Designing a minibinder against 2,3-dehydroadipyl-CoA hydratase

The target is 2,3-dehydroadipyl-CoA hydratase from Bacillota.

Target sequence: MEYENFKLEIDEQGIALFTADRPEKMNALNDKSWAEINDFFFWADQSDEVKVVIITGAGSKAFIAGADLNSLKVKKPTDCLGGAGQKALNRIQKCSKPVIAAVNGYAFGGGCETAIACDFRVVSENALFALPETGLGILPGAGGTQRLSRLIGLGRAMDVILMGRKIGAEEAVEIGLATKCVPQQELLLEAKKMAGKLIAKGPVALRIAKQVVIASLSSSQETGELLEMLALSTLCGTEDKMEGVSSFLEKRTPDYRGK

Starting binder sequence: MDDEYSLDDIIRALKRLARIMRKLDGEYAELAKEAMIELFSKFGLSEFDEFAEELAEIMEEPPDEEYDEKVDRVLERFDREARAALR

All structures and binding effects described here are predicted by a model, and experiments might show something different.

1. The first mutant changes Glu27 to Gln in the binder's second helix, and it ranks higher than the starting design. Both side chains only graze the target's Gly258 and Lys259, so the contacts offer no clear explanation. The edit removes a negative charge while preserving size and polarity, which may suit a position at the rim of the interface. This mutant becomes the reference, the best design so far, on which further edits are made.

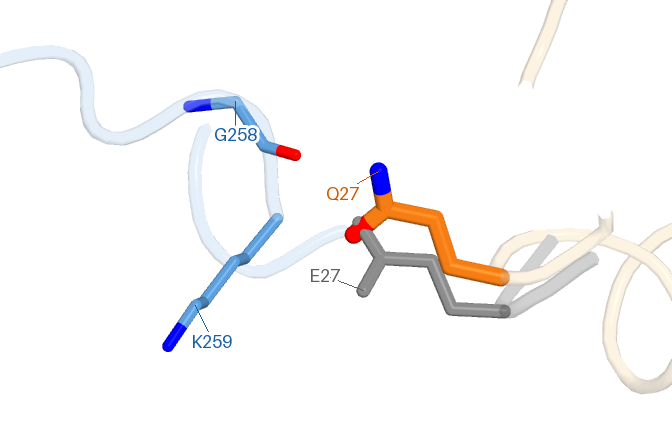
Glu27 to Gln beside the target's Gly258 and Lys259, with the old side chain in gray, the new one in orange and target residues in blue. Here and below, any dashes link polar atoms that lie close in one sampled model; the text counts only contacts that most of the models share.

2. With Asp9 to Val in the first helix and Ala32 to Arg in the second, predicted binding is much weaker. In the reference, Asp9 lies against the target's Glu222 and hydrogen-bonds to its Thr223, while Ala32 just reaches its Thr234. The mutant cannot be placed on the target with confidence, so its contacts are unknown. Valine gives up a polar group and favors helices poorly, and arginine may be too long for the space at position 32. Either could be responsible, and neither is kept.

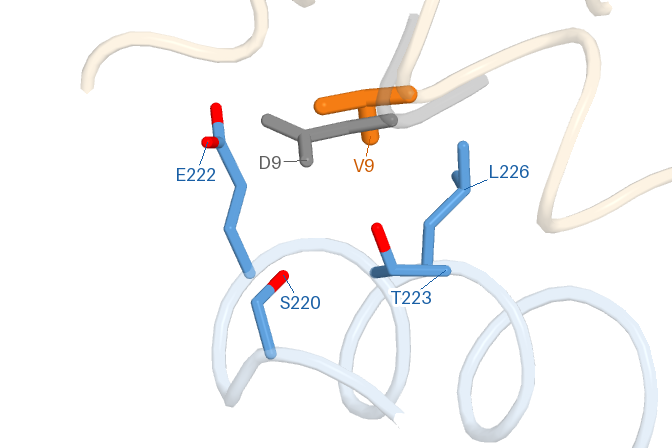
Asp9 to Val, with the target's Ser220, Glu222, Thr223 and Leu226.

3. Two edits in the first helix, Ile10 to Leu and Arg12 to Asp, are together expected to enhance affinity. Leu10 makes less contact with the target's Leu226 than isoleucine does, and Asp12 rests on the target's Thr223 just as arginine does. Elsewhere, the binder's Leu17 gains contact with the target's Leu227, and the binder's Arg16 loses contact with the target's Ala215. The helix may settle a little differently, but these shifts do not clearly account for the gain or assign it to either edit. Both enter the reference.

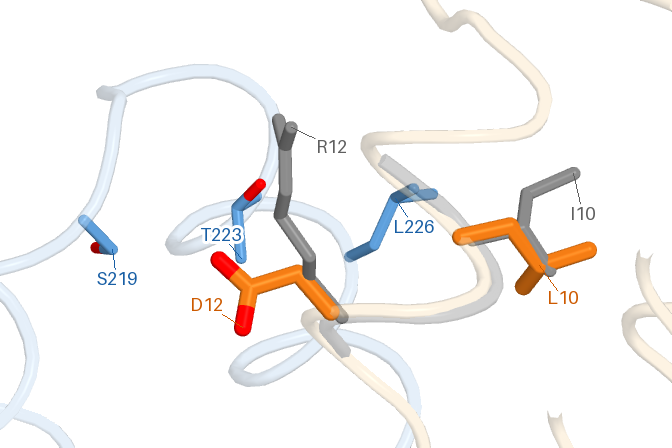
Ile10 to Leu and Arg12 to Asp, near the target's Ser219, Thr223 and Leu226.

4. When Gln27 to Lys is combined with Tyr28 to Ala in the second helix, the modelled interface deteriorates sharply. The Tyr28 ring lies against the target's Val204, Thr238 and Lys259, and the residue hydrogen-bonds to the backbone of Gly258. Alanine loses all of this and only brushes the target's Thr234. Lys27 does form a salt bridge with the target's Glu239. Farther away, the binder's Ile20 and Lys23 gain contacts with the target's Ile208 and Ser96, respectively, but Lys23 loses its backbone hydrogen bond to Arg207. The likeliest reading is that an ion pair at the rim cannot replace a well-packed ring, though the edits are not separated. The reference stands.

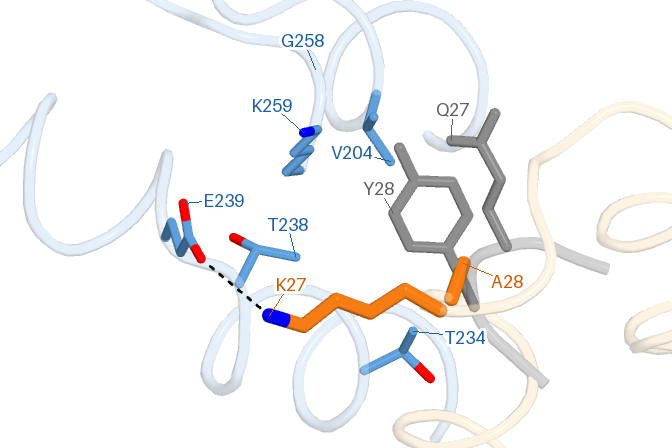
Gln27 to Lys and Tyr28 to Ala, among the target's Val204, Thr238, Glu239, Gly258 and Lys259.

5. Asp9 to His, alone in the first helix, leaves predicted binding essentially unchanged. In the current reference, Asp9 simply leans on the target's Glu222, and histidine does the same. The position evidently accepts another polar side chain and does not need a negative charge. The edit is not adopted.

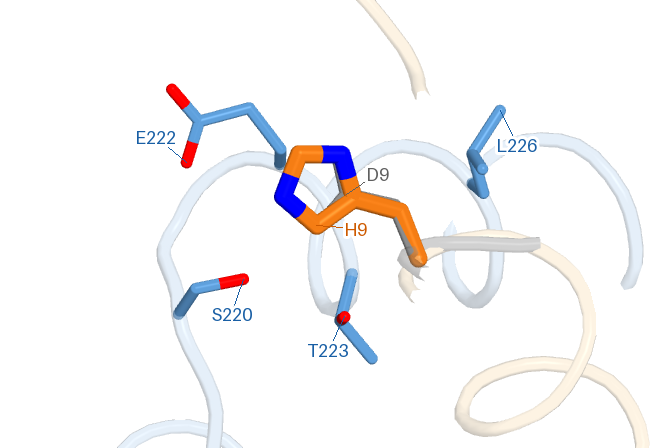
Asp9 to His, with the target's Ser220, Glu222, Thr223 and Leu226.

6. The single edit Met21 to Lys, also in the first helix, is expected to hurt badly. Methionine makes only glancing contact with the target's Ile208 and Thr234, and lysine makes no lasting contact at all. So small a loss hardly explains so large an effect. Methionine may fill a sheltered space between the binder's helices and the target, where a charge would be costly to bury or would disturb the fold. Met21 stays.

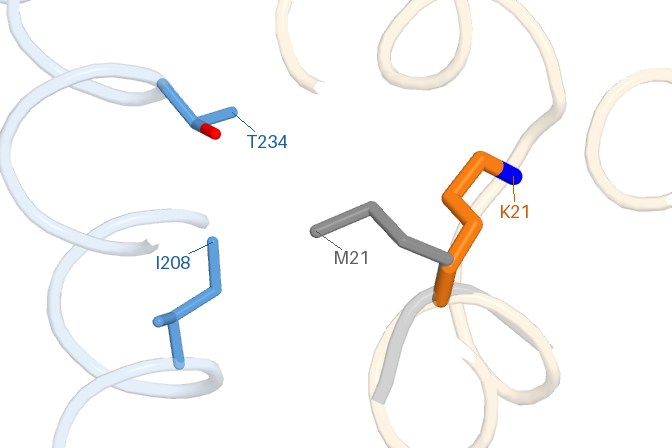
Met21 to Lys, near the target's Ile208 and Thr234.

7. A mutant carrying Lys23 to Asp in the first helix and Ala32 to Leu in the second ranks far lower than the reference. Lys23 forms a salt bridge with the target's Asp45 and a hydrogen bond to the backbone of its Lys94. Aspartate loses both and sets a negative charge beside Asp45, although the binder's backbone still bonds to the target's Arg207. Leu32 touches the target's Thr234 as lightly as alanine does, while the binder's Ala35 loses contact with the target's Ser233. Charge repulsion is a plausible cause, but the added bulk at position 32 may contribute. Both edits are discarded.

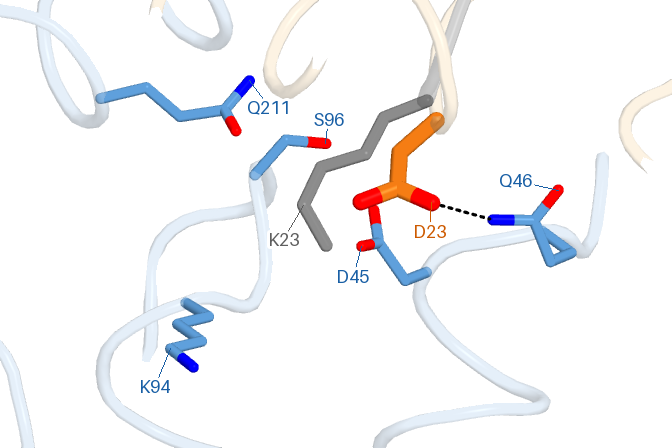
Lys23 to Asp, with the target's Asp45, Gln46, Lys94, Ser96 and Gln211.

8. Tyr28 to His and Ala35 to Leu, both in the second helix, are expected to reduce affinity greatly. No reliable bound arrangement emerges, so only the old contacts can guide the interpretation. Histidine offers a smaller, more polar ring to the target's Val204, Thr238 and Lys259. Ala35 sits close against the target helix bearing Ser233, where leucine might push the two proteins apart. The two effects cannot be disentangled, and the reference is retained.

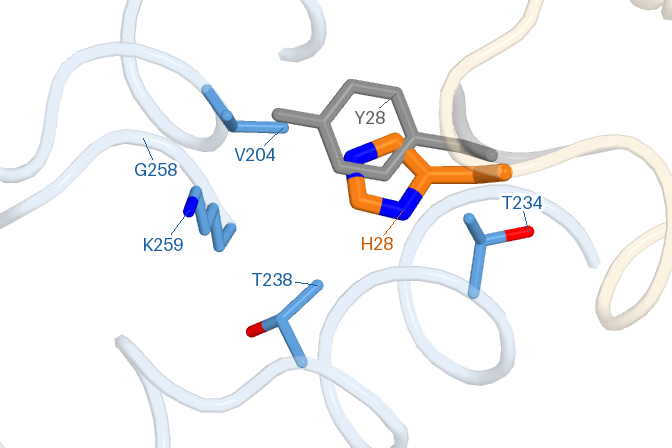
Tyr28 to His, among the target's Val204, Thr234, Thr238, Gly258 and Lys259.

9. The next mutant pairs Glu4 to Lys, in the binder's opening loop, with Ala32 to His, and predicted binding is far weaker. Glu4 only skims the target's Glu222, whereas Lys4 forms a salt bridge with its Glu225, a seemingly favorable exchange. His32 keeps the same faint contact with the target's Thr234. These contacts do not explain the loss. However, arginine, leucine and histidine at position 32 have each now appeared in a much poorer mutant. This suggests that the position needs a small residue, although every case includes a second edit. Glu4 and Ala32 remain.

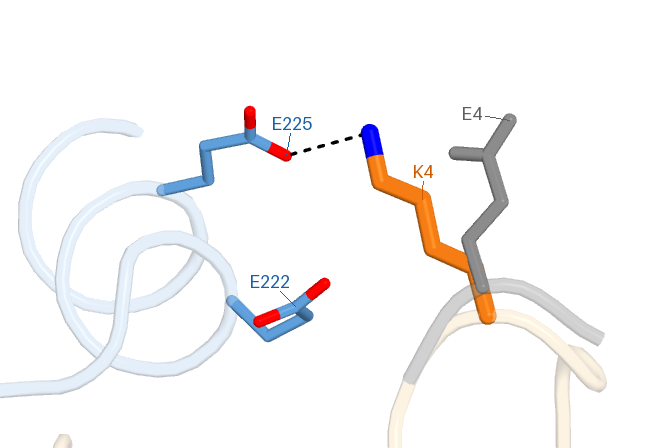
Glu4 to Lys, beside the target's Glu222 and Glu225.

10. With Lys23 to Trp in the first helix and Phe43 to Val in the second, the modelled interface deteriorates severely. Tryptophan settles against the target's Phe42 and Gln46 and keeps the backbone bond to Arg207, but the salt bridge to Asp45 and the hydrogen bond to Lys94 disappear. At the other end of the interface, the shorter Val43 no longer reaches the target's Leu226. The binder's Tyr5 also loses its contacts with the target's Glu222 and Glu225, including a hydrogen bond. Both ends therefore appear to suffer, in unknown proportion, and neither edit is carried forward.

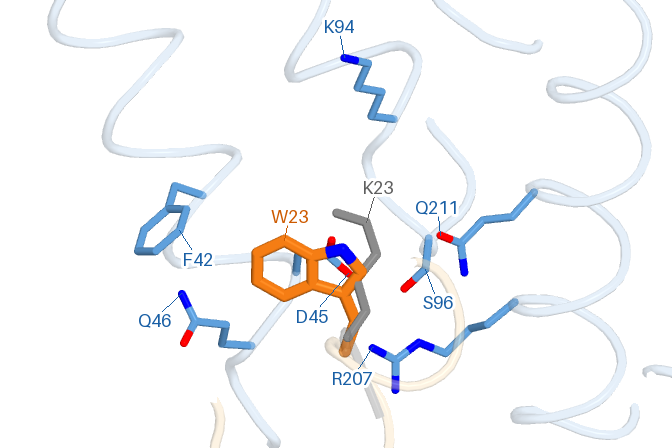
Lys23 to Trp, with the target's Phe42, Asp45, Gln46, Lys94 and Arg207.

11. Leu24 to Phe in the first helix, together with Tyr28 to Phe in the second, is expected to help. Leu24 contacts the target's Arg207 and Ile208, and the larger Phe24 extends this to Val204. Phe28 lacks the hydroxyl and loses the hydrogen bond to the target's Gly258, yet its ring still lies on Val204, Thr238 and Lys259. The binder's Gln27 now bonds to the Gly258 backbone instead. The binder's Asp9 also gains a hydrogen bond to the target's Ser220, while Leu17 loses contact with the target's Leu227. Fuller nonpolar packing around Val204 probably underlies the gain, though neither edit can be credited alone. Both join the reference.

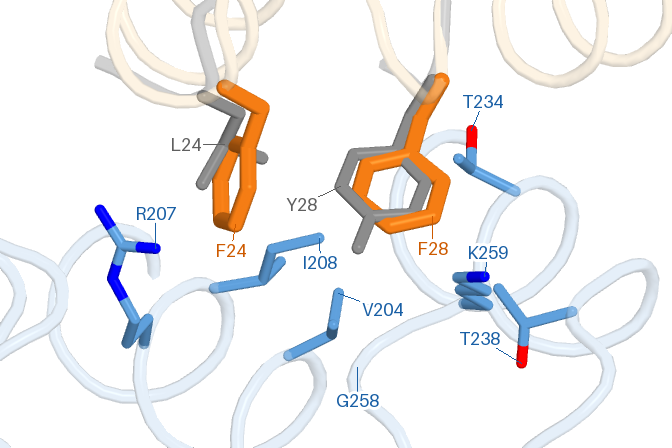
Leu24 to Phe and Tyr28 to Phe, around the target's Val204, Arg207, Ile208, Thr238, Gly258 and Lys259.

12. A mutant with Leu31 to Gln in the second helix and Phe51 to His in the third ranks about level with the reference. Leucine contacts the target's Thr234, Gly237 and Thr238. Glutamine lets go of Thr238 but adds a hydrogen bond to the backbone of Gly237, which may be an even trade on this fairly polar surface. Neither residue at position 51 has a stable contact with the target. The reference is unchanged.

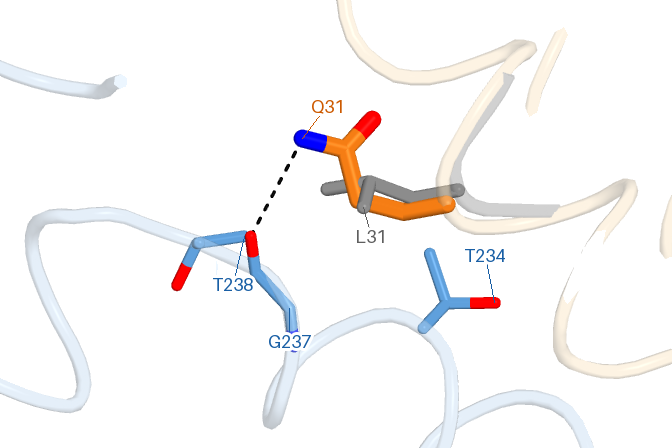
Leu31 to Gln, against the target's Thr234, Gly237 and Thr238.

13. Asp9 to His, now made on the newer reference, is expected neither to help nor to hurt. Here aspartate hydrogen-bonds to the target's Ser220 and Thr223, and histidine gives up both bonds while staying against Glu222. Those bonds seem to add little, perhaps because water competes for them or because histidine avoids placing a negative charge near Glu222. Asp9 is retained.

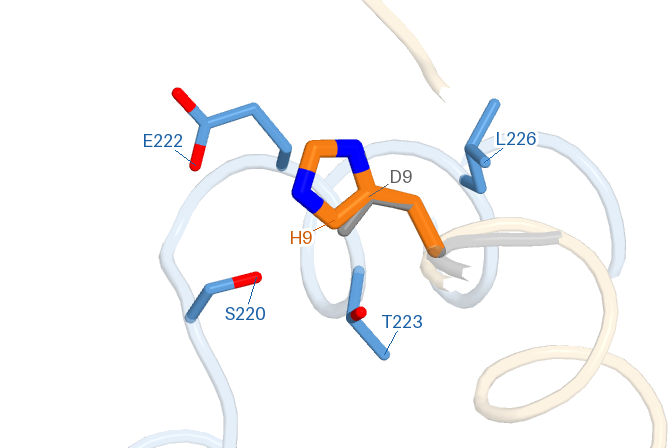
Asp9 to His, near the target's Ser220, Glu222, Thr223 and Leu226.

14. Ala84 to Pro, in the fourth helix, makes no appreciable difference to the modelled interface. Neither residue has a persistent contact with the target. Proline usually disrupts a helix, but so near the end of the chain it probably disturbs little. The edit is left out.

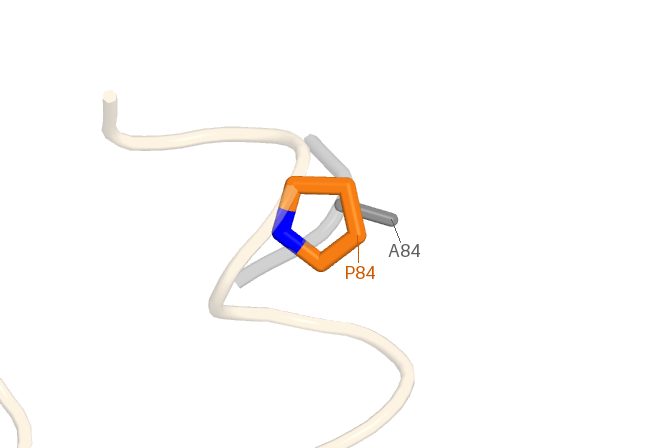
Ala84 to Pro, with no target residue close enough to be drawn.

The best design overall is mutant 11, which carries Ile10 to Leu, Arg12 to Asp, Leu24 to Phe, Glu27 to Gln and Tyr28 to Phe. It ranks far higher than the starting design, and its interface is predicted with confidence.

Final binder sequence: MDDEYSLDDLIDALKRLARIMRKFDGQFAELAKEAMIELFSKFGLSEFDEFAEELAEIMEEPPDEEYDEKVDRVLERFDREARAALR

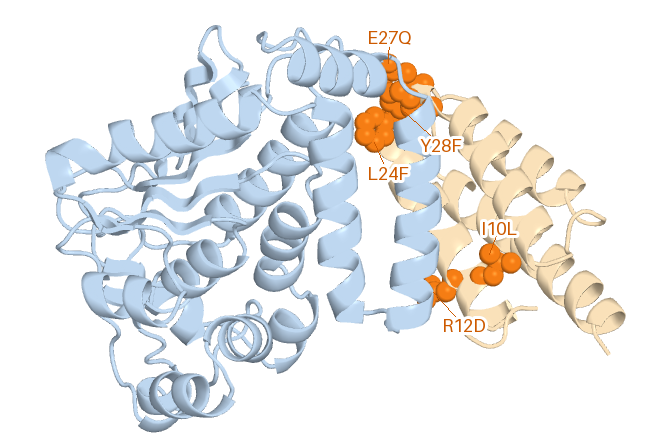
The final complex, with the target in pale blue, the binder in pale orange and the side chains that differ from the start as orange spheres.

Against this target, the predictions favor a pair of helices presenting a largely nonpolar face. The binder's Tyr5, Ala13, Leu17, Leu39 and Phe43 cover the target's Leu226, Leu227, Met229 and Leu230, and the binder's Ile20 meets Ile208, Gln211 and Leu227. Phenylalanines at binder positions 24 and 28 suit the patch around the target's Val204, where a large ring at 28 appears to matter more than a hydroxyl. Polar contacts frame this face: the binder's Lys23 pairs with the target's Asp45 and the Lys94 backbone, Arg16 bonds to the target's Ser218, and the neutral Gln27 bonds to its Gly258 backbone. Binder position 9 accepts aspartate or histidine, and position 31 appears to accept leucine or glutamine.

The clearest change to avoid is lysine in place of the binder's Met21. On the less direct evidence of paired edits, the predictions also favor keeping lysine at 23, large aromatic side chains at 28 and 43, and small ones at 32 and 35. New salt bridges at the rim do not rescue the mutants that gain them, so the models favor preserving the close fit of the central face first.